# Shaping a minibinder for a bacterial attachment protein

The target is a bacterial attachment protein, or possibly one domain of it, and the binder is a helical miniprotein of 70 residues. All structures and outcomes here are computed, and none has been tested by experiment.

Target sequence: MKIPHQALVALANGEQFVLMRNIGQAFDPKLEREQELDLELTNFSAGIRHQDRRGAPNNSTNLDELAHGAAIAEWLNARALNGQLEDLVIAADPRTLGQIRQRCHKEVQSRILGEVAKDLTNSPIKEIERVLAAA

Starting binder: GLSVEEILRRFKERLGYKSVRSIEYSFRYFLEQRGIEADESADDPAAFFRLNLAYFRAFLEDMERQAAAQ

Backbone model:
């Protein structure tokens, strides 16, 4: 897919949320890592997630992933509502992607250039660029 | 030639851009890469595109050409 200059690339899995940005041109992207967010500390549901980890070991993994995907969606929603959300690519494993899509506002959905159902959070930048360009 | 509104529509409908902000960032990058000094006398994107309309038309043509080559 084409990735506009300054478009945001959100990479996620059940535990990580990484933001990249295209600092190059649309047909030959150059992705730069902008930040990695720890939403566990900034999410209002973080208290629920911590309690679940202490009280229900085997079931807490699914609840943690649901809370993380929801937190990502809420972060994107807040950015869109502030008028600050760029055109957006999302790449995440299928479960995380589904949770993000379920909770994103129309304002976020209207910014989505494309979605890739693959966890790229720990991939080399050139692999990320290749996968997104081919998608 | 094409108006600002027609050019923006082509970016959204043919080139897959989702926001005017993204189009503006890409247009500014197009100008920067070519050493073109834009008319910055306006505060908002629509006025900016109008003040630089000849370059904005050239940007659309360049992007459509690149898209056709993919």
């Amino acid at each position: 897919m084409k990735i506009p200059h300054q478009a945001l690339v959100a990479l996620a899995n059940g535990e990580q949320f990484v933001l990249m940005r295209n600092i190059g041109q649309a047909f030959d992207p150059k992705l730069e890592r902008e930040q990695e967010l720890d939403l566990e500390l900034t999410n209002f549901s973080a208290g629920i997630r911590h309690q679940d980890r202490r009280g229900a070991p085997n079931n807490s993994t699914n609840l943690d992933e649901l809370a993380h995907g929801a937190a990502i969606a809420e972060w994107l929603n807040a950015r869109a509502l502030n008028g600050q959300l760029e055109d957006l690519v999302i790449a995440a494993d299928p479960r995380t992607l589904g949770q993000i899509r379920q909770r994103c506002h129309k304002e976020v959905q209207s910014r989505i250039l494309g979605e890739v159902a693959k966890d790229l959070t720990n991939s080399p930048i050139k692999e990320i660029e290749r996968v997104l360009a081919a998608a | 030639g094409l108006s600002v509104e027609e050019i923006l529509r082509r970016f959204k409908e043919r080139l897959g851009y989702k926001s005017v902000r993204s189009i503006e960032y890409s247009f500014r990058y197009f100008l920067e890469q070519r050493g073109i000094e834009a008319d910055e006398s306006a505060d908002d994107p629509a006025a900016f595109f109008r003040l630089n309309l000849a370059y904005f038309r050239a940007f659309l043509e360049d992007m459509e050409r690149q898209a056709a080559a993919q």

The site is mostly loops. On the target, it takes in the stretch from Lys2 to Gln6, a loop bearing Gln25 and Phe27, and a patch around Asp87, Arg111, Ile112 and Leu113. Each trial mutates the baseline, meaning the best design so far, and mutations always refer to the binder.

## Trial 1

With Tyr29Glu + Gln70Tyr, the binder is predicted to bind much less strongly. Tyr29, in helix 2, lies against target His5, Gly24 and Gln25. Glutamate hydrogen-bonds to target His5 and Gln6 but gives up the other two contacts, while the terminal Tyr70 keeps target Phe27 and adds Asp28. The new bonds may be poor compensation for a broad aromatic surface, though either mutation could be responsible.

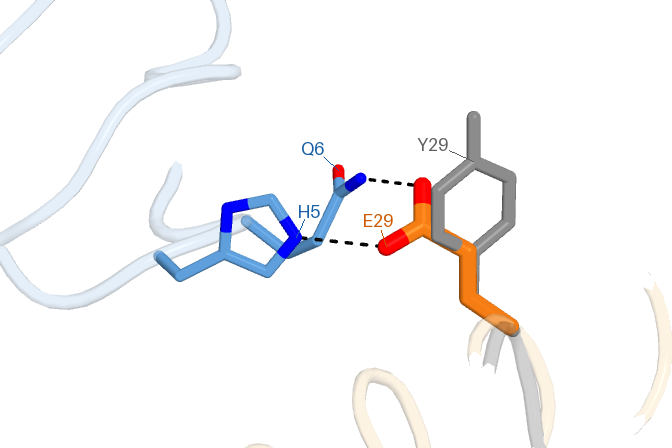
Tyr29Glu near target His5 and Gln6, with the old binder laid onto the new pose; the old side chain is gray, the new one orange and the target's residues blue. Only one of the repeated predictions is pictured each time, with dashes for its possible hydrogen bonds; the text counts only contacts that most of the models share.

## Trial 2

Predicted affinity after Lys18Gln + Tyr25Leu stands below the baseline's. Lys18, in the loop before helix 2, bonds through its backbone to target Asp87 and rests against Arg111, Ile112 and Leu113. The shorter glutamine keeps the bond but loses Ile112. Leu25 still touches target Gln6, as the tyrosine does, so thinner packing at either position is a plausible cause.

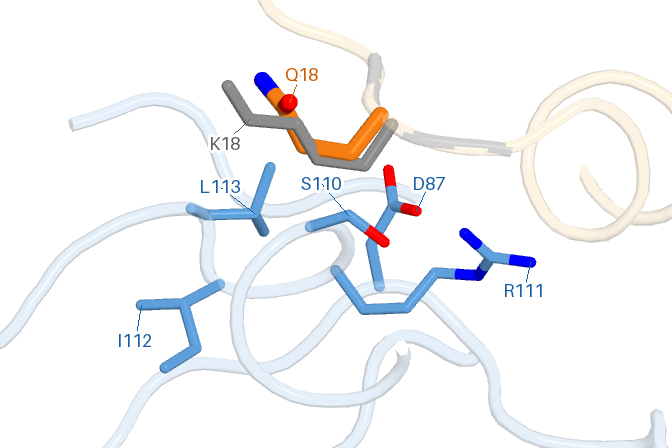
Lys18Gln beside target Asp87, Arg111, Ile112 and Leu113.

## Trial 3

The Lys18Thr + Ser26Lys + Tyr29Gln + Gln70His mutations compromise predicted affinity. The binder shifts pose: Thr18 only grazes target Leu113, and Gln29 finds no lasting partner. Lys26 gains a salt bridge to target Glu86 and a bond to the Gln6 backbone, but sits near the target's positively charged Arg21. His70 trades target Phe27 for Ile23. These new contacts apparently cannot replace the old ones.

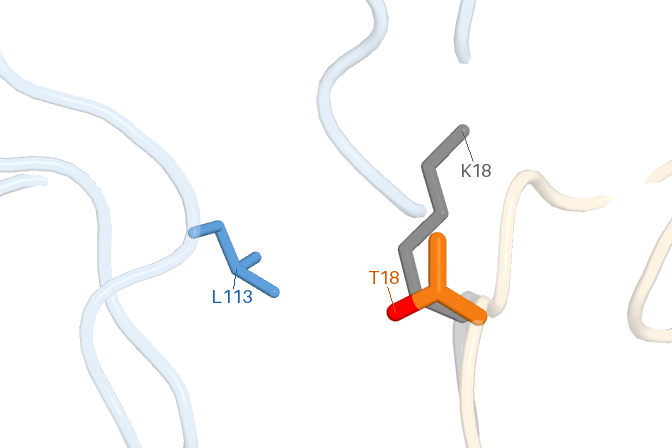
Lys18Thr near target Leu113, with the old binder laid onto the new pose.

## Trial 4

Given Leu15Trp + Gln66Tyr, the binder is expected to bind more strongly. Position 15, in helix 1, leaves target Lys2, and its new indole ring settles against Phe27. From helix 3, Tyr66 covers target Gln25 as well as Phe27, and binder Ser26 picks up a bond to the target's His5 backbone. Enclosing the greasy Phe27 ring more fully could explain the gain. Both mutations enter the baseline.

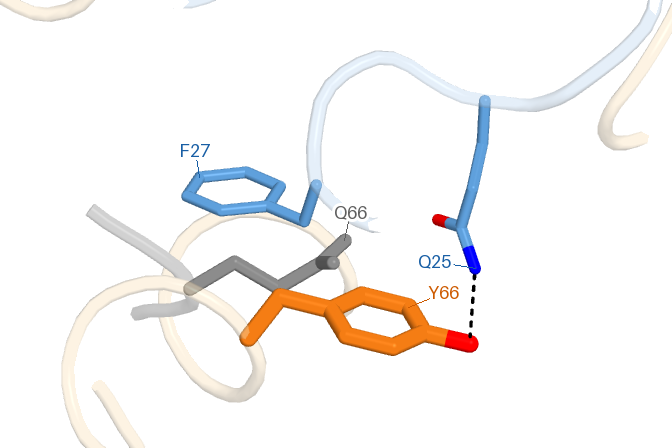
Gln66Tyr beside target Gln25 and Phe27.

## Trial 5

Computed affinity after Tyr25Arg + Tyr66Gln falls far below the baseline's. Arg25 abandons the tyrosine's contact with target Gln6 for a salt bridge to Glu86. Gln66 keeps target Phe27 and hydrogen-bonds to Gln25. Meanwhile binder Lys18 loses target Ile112, and Ser19 loses Arg111 and its backbone bond to Asp87. The salt bridge may come at the price of unseating that loop.

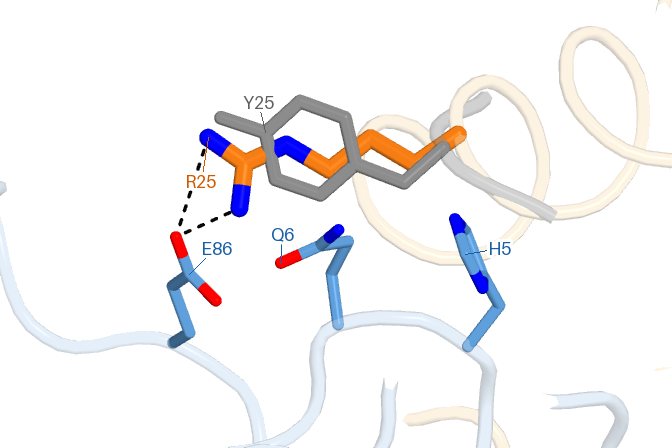
Tyr25Arg with target His5, Gln6 and Glu86.

## Trial 6

The Arg21Asn + Ser26His + Tyr29Ser + Gln70Val mutations sharply reduce predicted affinity. No reliable binding mode emerges, so only the old contacts can guide us. In the baseline, binder Arg21 bonds to the target backbone from Gly83 to Leu85, Ser26 bonds to His5, and Gln70 touches Phe27. Serine also removes the Tyr29 ring, a likely cost that cannot be separated from the rest.

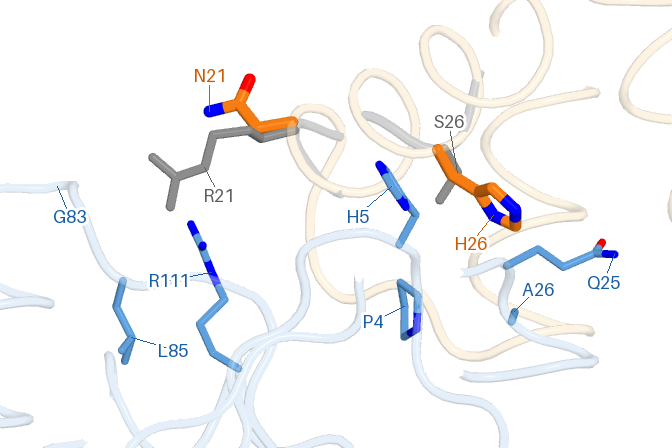
Ser26His and Arg21Asn, laid onto the earlier pose, near target His5, Gly83 and Leu85.

## Trial 7

If the binder takes Ser19Met + Ser22Leu + Tyr25Arg + Ser26Val, it is predicted to bind far more weakly. Its placement becomes uncertain. Binder Ser19 and Ser22 both hydrogen-bond to target Asp87, which methionine and leucine side chains cannot do. That may leave the carboxylate short of partners, on top of losing the Tyr25 ring and Ser26 hydroxyl.

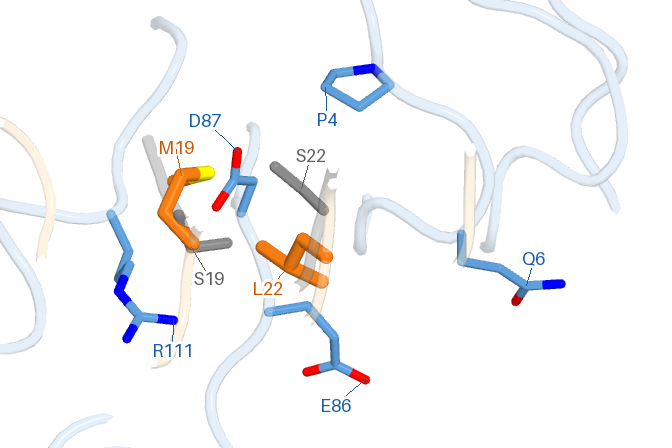
Ser19Met and Ser22Leu, laid onto the earlier pose, near target Pro4, Asp87 and Arg111.

## Trial 8

Modelled affinity after Arg21Asn + Ser22Glu sits well below the baseline's. Again there is no trustworthy pose. Glu22 would put a negative charge where a hydroxyl bonds to target Asp87, so repulsion is a reasonable suspect. The shorter Asn21 probably also misses the target backbone that arginine reaches.

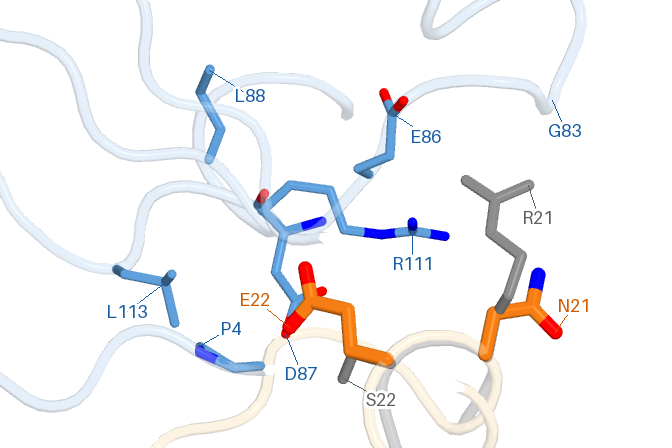
Ser22Glu and Arg21Asn, laid onto the earlier pose, near target Gly83, Glu86 and Asp87.

## Trial 9

The Lys18Gln + Arg21Trp + Tyr66Ala + Gln70Asn mutations severely compromise expected affinity. Alanine strips away the ring covering target Gln25 and Phe27, and Asn70 shortens another Phe27 partner. Near target Asp87, the binder loses two long, positive side chains. With no dependable pose, the cost cannot be apportioned.

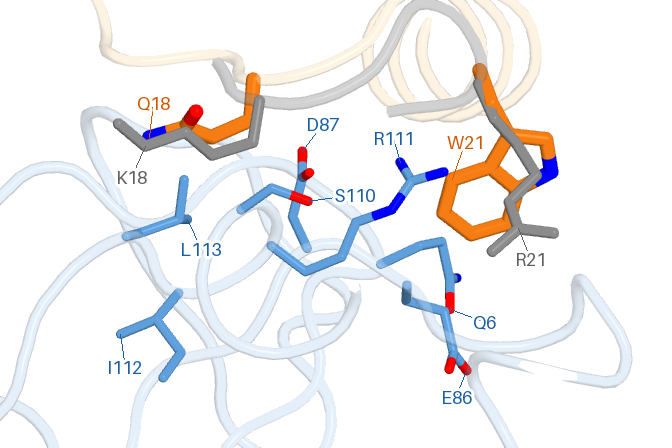
Lys18Gln and Arg21Trp near target Glu86, Asp87, Arg111 and Leu113.

## Trial 10

With Lys18Gln + Tyr66Phe, the binder is predicted to bind much less strongly. It no longer docks convincingly, although position 66 loses only a hydroxyl. Lys18Gln is the natural suspect, since lysine offers both reach and a charge complementary to target Asp87. Yet Gln18 still docks in trial 2, so the contacts do not explain a drop this large.

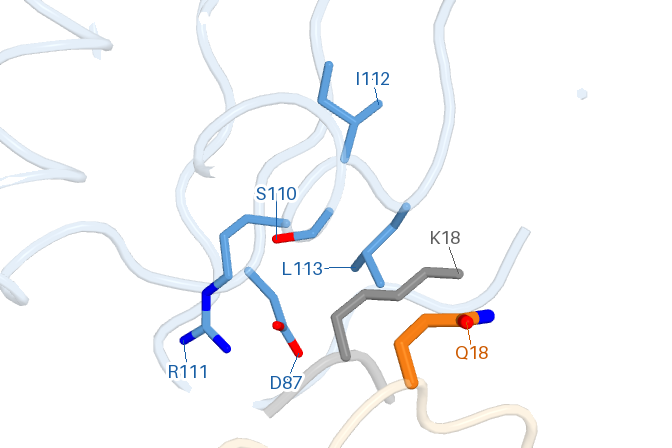
Lys18Gln beside target Asp87, Ser110, Arg111, Ile112 and Leu113.

## Trial 11

Predicted affinity after Tyr17His + Ser19Asp + Met63Arg + Tyr66Gly stands far beneath the baseline's. The pose is unresolved, and several causes are possible. Asp19 would face the like charge of target Asp87, and His17 offers target Pro4 a smaller ring. Beside target Phe27, Arg63 puts a charge in place of methionine, while Gly66 removes packing and may loosen helix 3.

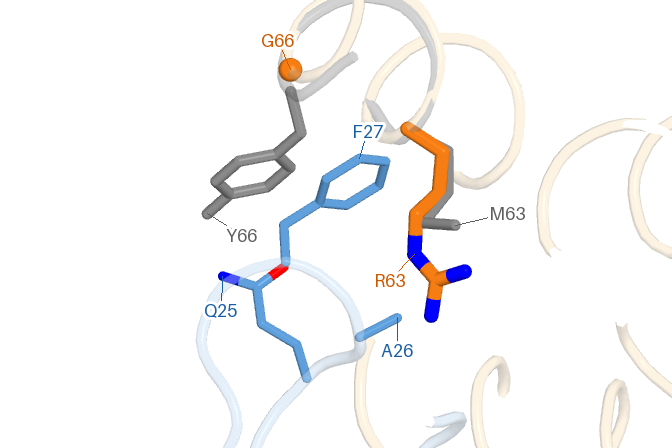
Met63Arg and Tyr66Gly, laid onto the earlier pose, near target Gln25, Ala26 and Phe27.

## Trial 12

The Gly16Ala + Ser19Thr + Arg21Met + Ala67Pro mutations greatly weaken modelled binding. No clear docking remains. Proline probably disrupts helix 3 just where Ala67 meets target Phe27. Ala16 and the branched Thr19 could also strain the loop that holds target Asp87, and Met21 cannot make arginine's hydrogen bonds.

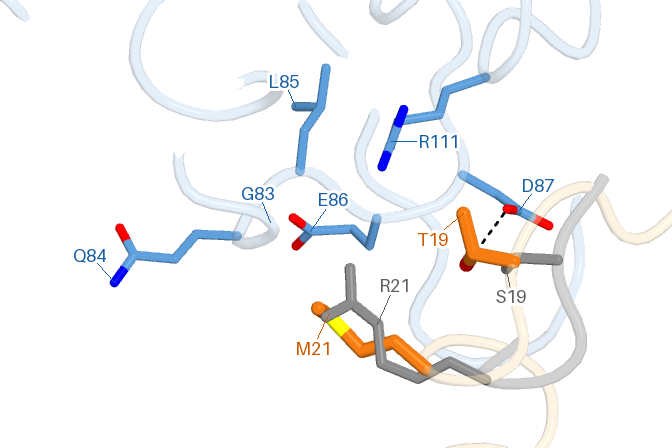
Arg21Met and Ser19Thr near target Gly83, Gln84, Leu85, Asp87 and Arg111.

## Trial 13

Given Ser19Val + Tyr25Ile, the binder is expected to bind far less strongly. Its position on the target is again uncertain. Valine has no hydroxyl for target Asp87, and isoleucine replaces the flat ring against target Gln6 with a branched chain that suits helices less well. Either could matter.

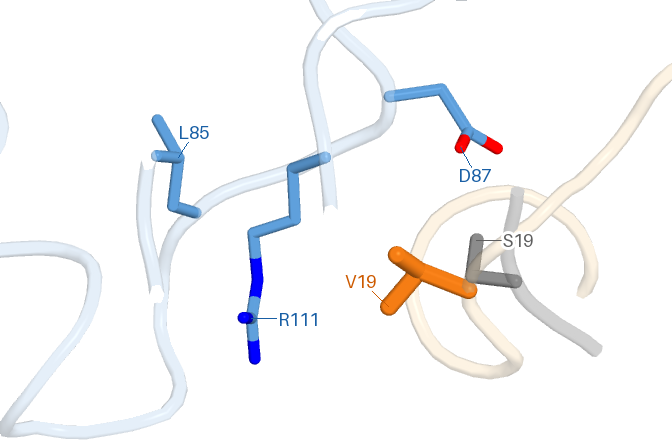
Ser19Val near target Leu85, Asp87 and Arg111.

## Trial 14

Computed affinity after Arg21Tyr + Glu24Tyr + Glu61Asp + Tyr66Gln stands above the baseline's. Tyr21 gives up arginine's bonds to the target backbone, but also removes a positive charge near target Arg111. Positions 24 and 61, in helices 2 and 3, make no lasting target contact before or after. Gln66 hydrogen-bonds to target Gln25 and still touches Phe27, while binder Ser26 loses its bond to target His5.

Relieved repulsion may help, but the contacts do not fully explain the gain. Evidently neither Arg21 nor Tyr66 is essential, which points to Tyr25Arg as the likelier problem in trial 5. All four mutations enter the baseline.

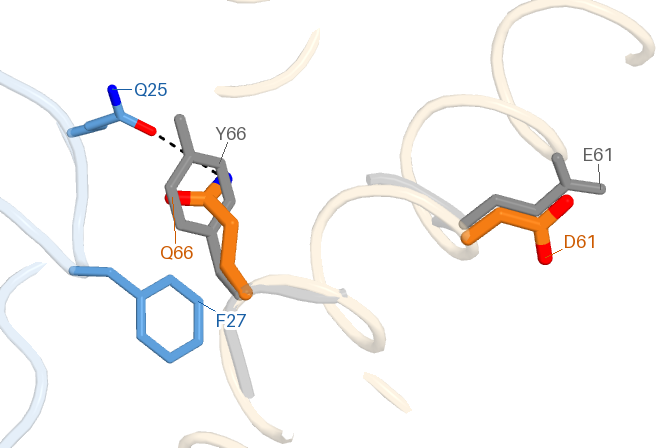
Tyr66Gln and Glu61Asp, with target Gln25 and Phe27.

## Trial 15

The Gly16Tyr + Lys18Met + Met63Val + Gln66Leu mutations cut predicted affinity steeply. No credible pose is found. Tyr16 adds bulk at a loop glycine that just brushes target Leu113, and Met18 keeps much of lysine's length without its charge. Val63 has less reach toward target Phe27, and Leu66 cannot bond to Gln25 through its side chain. Any of these might contribute.

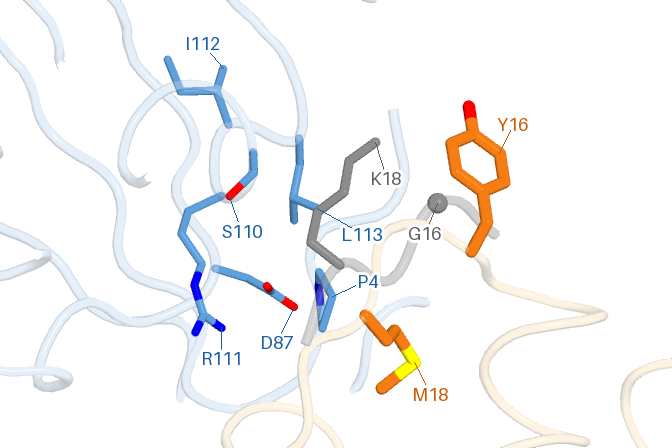
Lys18Met and Gly16Tyr near target Pro4, Asp87, Arg111 and Leu113.

## Trial 16

If the binder takes Ser26Asp + Met63Ile, it is predicted to bind much more weakly. The docking is again unreliable. Ser26 only skims target Pro4 and His5, but aspartate could push a poorly solvated charge into that gap. Branched isoleucine may also fit target Phe27 less well than flexible methionine.

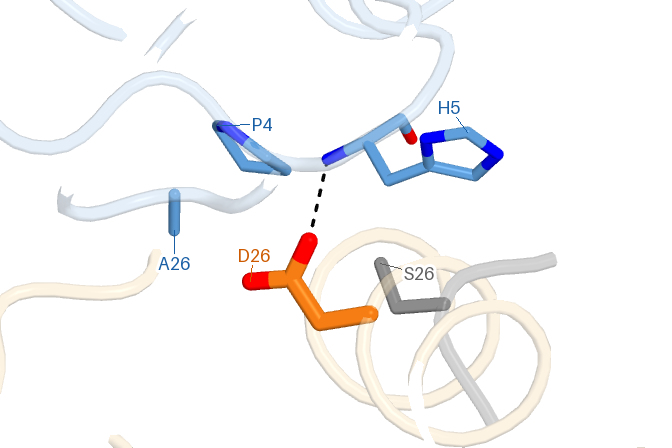
Ser26Asp near target Pro4, His5 and Ala26.

## The resulting design

The best design comes from trial 14 and carries Leu15Trp + Arg21Tyr + Glu24Tyr + Glu61Asp, with position 66 back at glutamine. It has a confidently modelled interface and is predicted to bind far more strongly than the starting binder.

Final binder: GLSVEEILRRFKERWGYKSVYSIYYSFRYFLEQRGIEADESADDPAAFFRLNLAYFRAFLDDMERQAAAQ

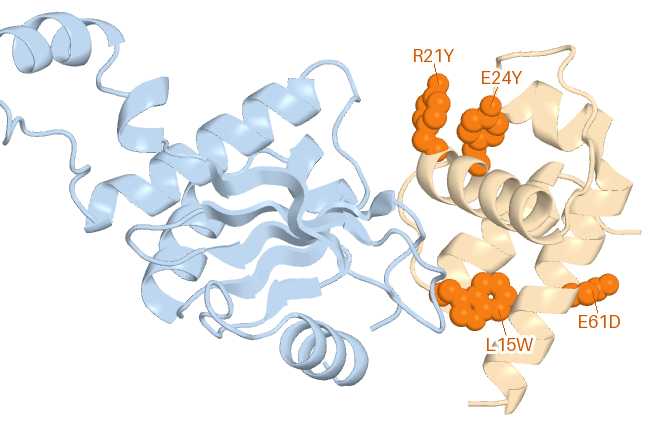
The final complex, with the target pale blue, the binder pale orange and side chains that differ from the start as orange spheres.

## What this target wants

No mutation is tested alone, so these preferences are inferences. Around target Asp87, the predictions favor small hydrogen-bond donors at binder positions 19 and 22, and a long, positive Lys18 that also packs against target Arg111 to Leu113. They favor tyrosines at 17, 25 and 29, lying against the target's Pro4, Gln6 and His5 respectively, with a small serine at 26.

Target Phe27 appears best enclosed by binder Trp15, Met63, Ala67, Gln70 and either glutamine or tyrosine at 66, both of which also reach target Gln25. Binder position 21 need not touch the target at all.

The predictions disfavor acidic or greasy replacements for the serines facing target Asp87, larger residues at the binder's Gly16, and proline or glycine in helix 3 near target Phe27. They also discourage trading the binder's interface tyrosines at 25 and 29 for new salt bridges or hydrogen bonds.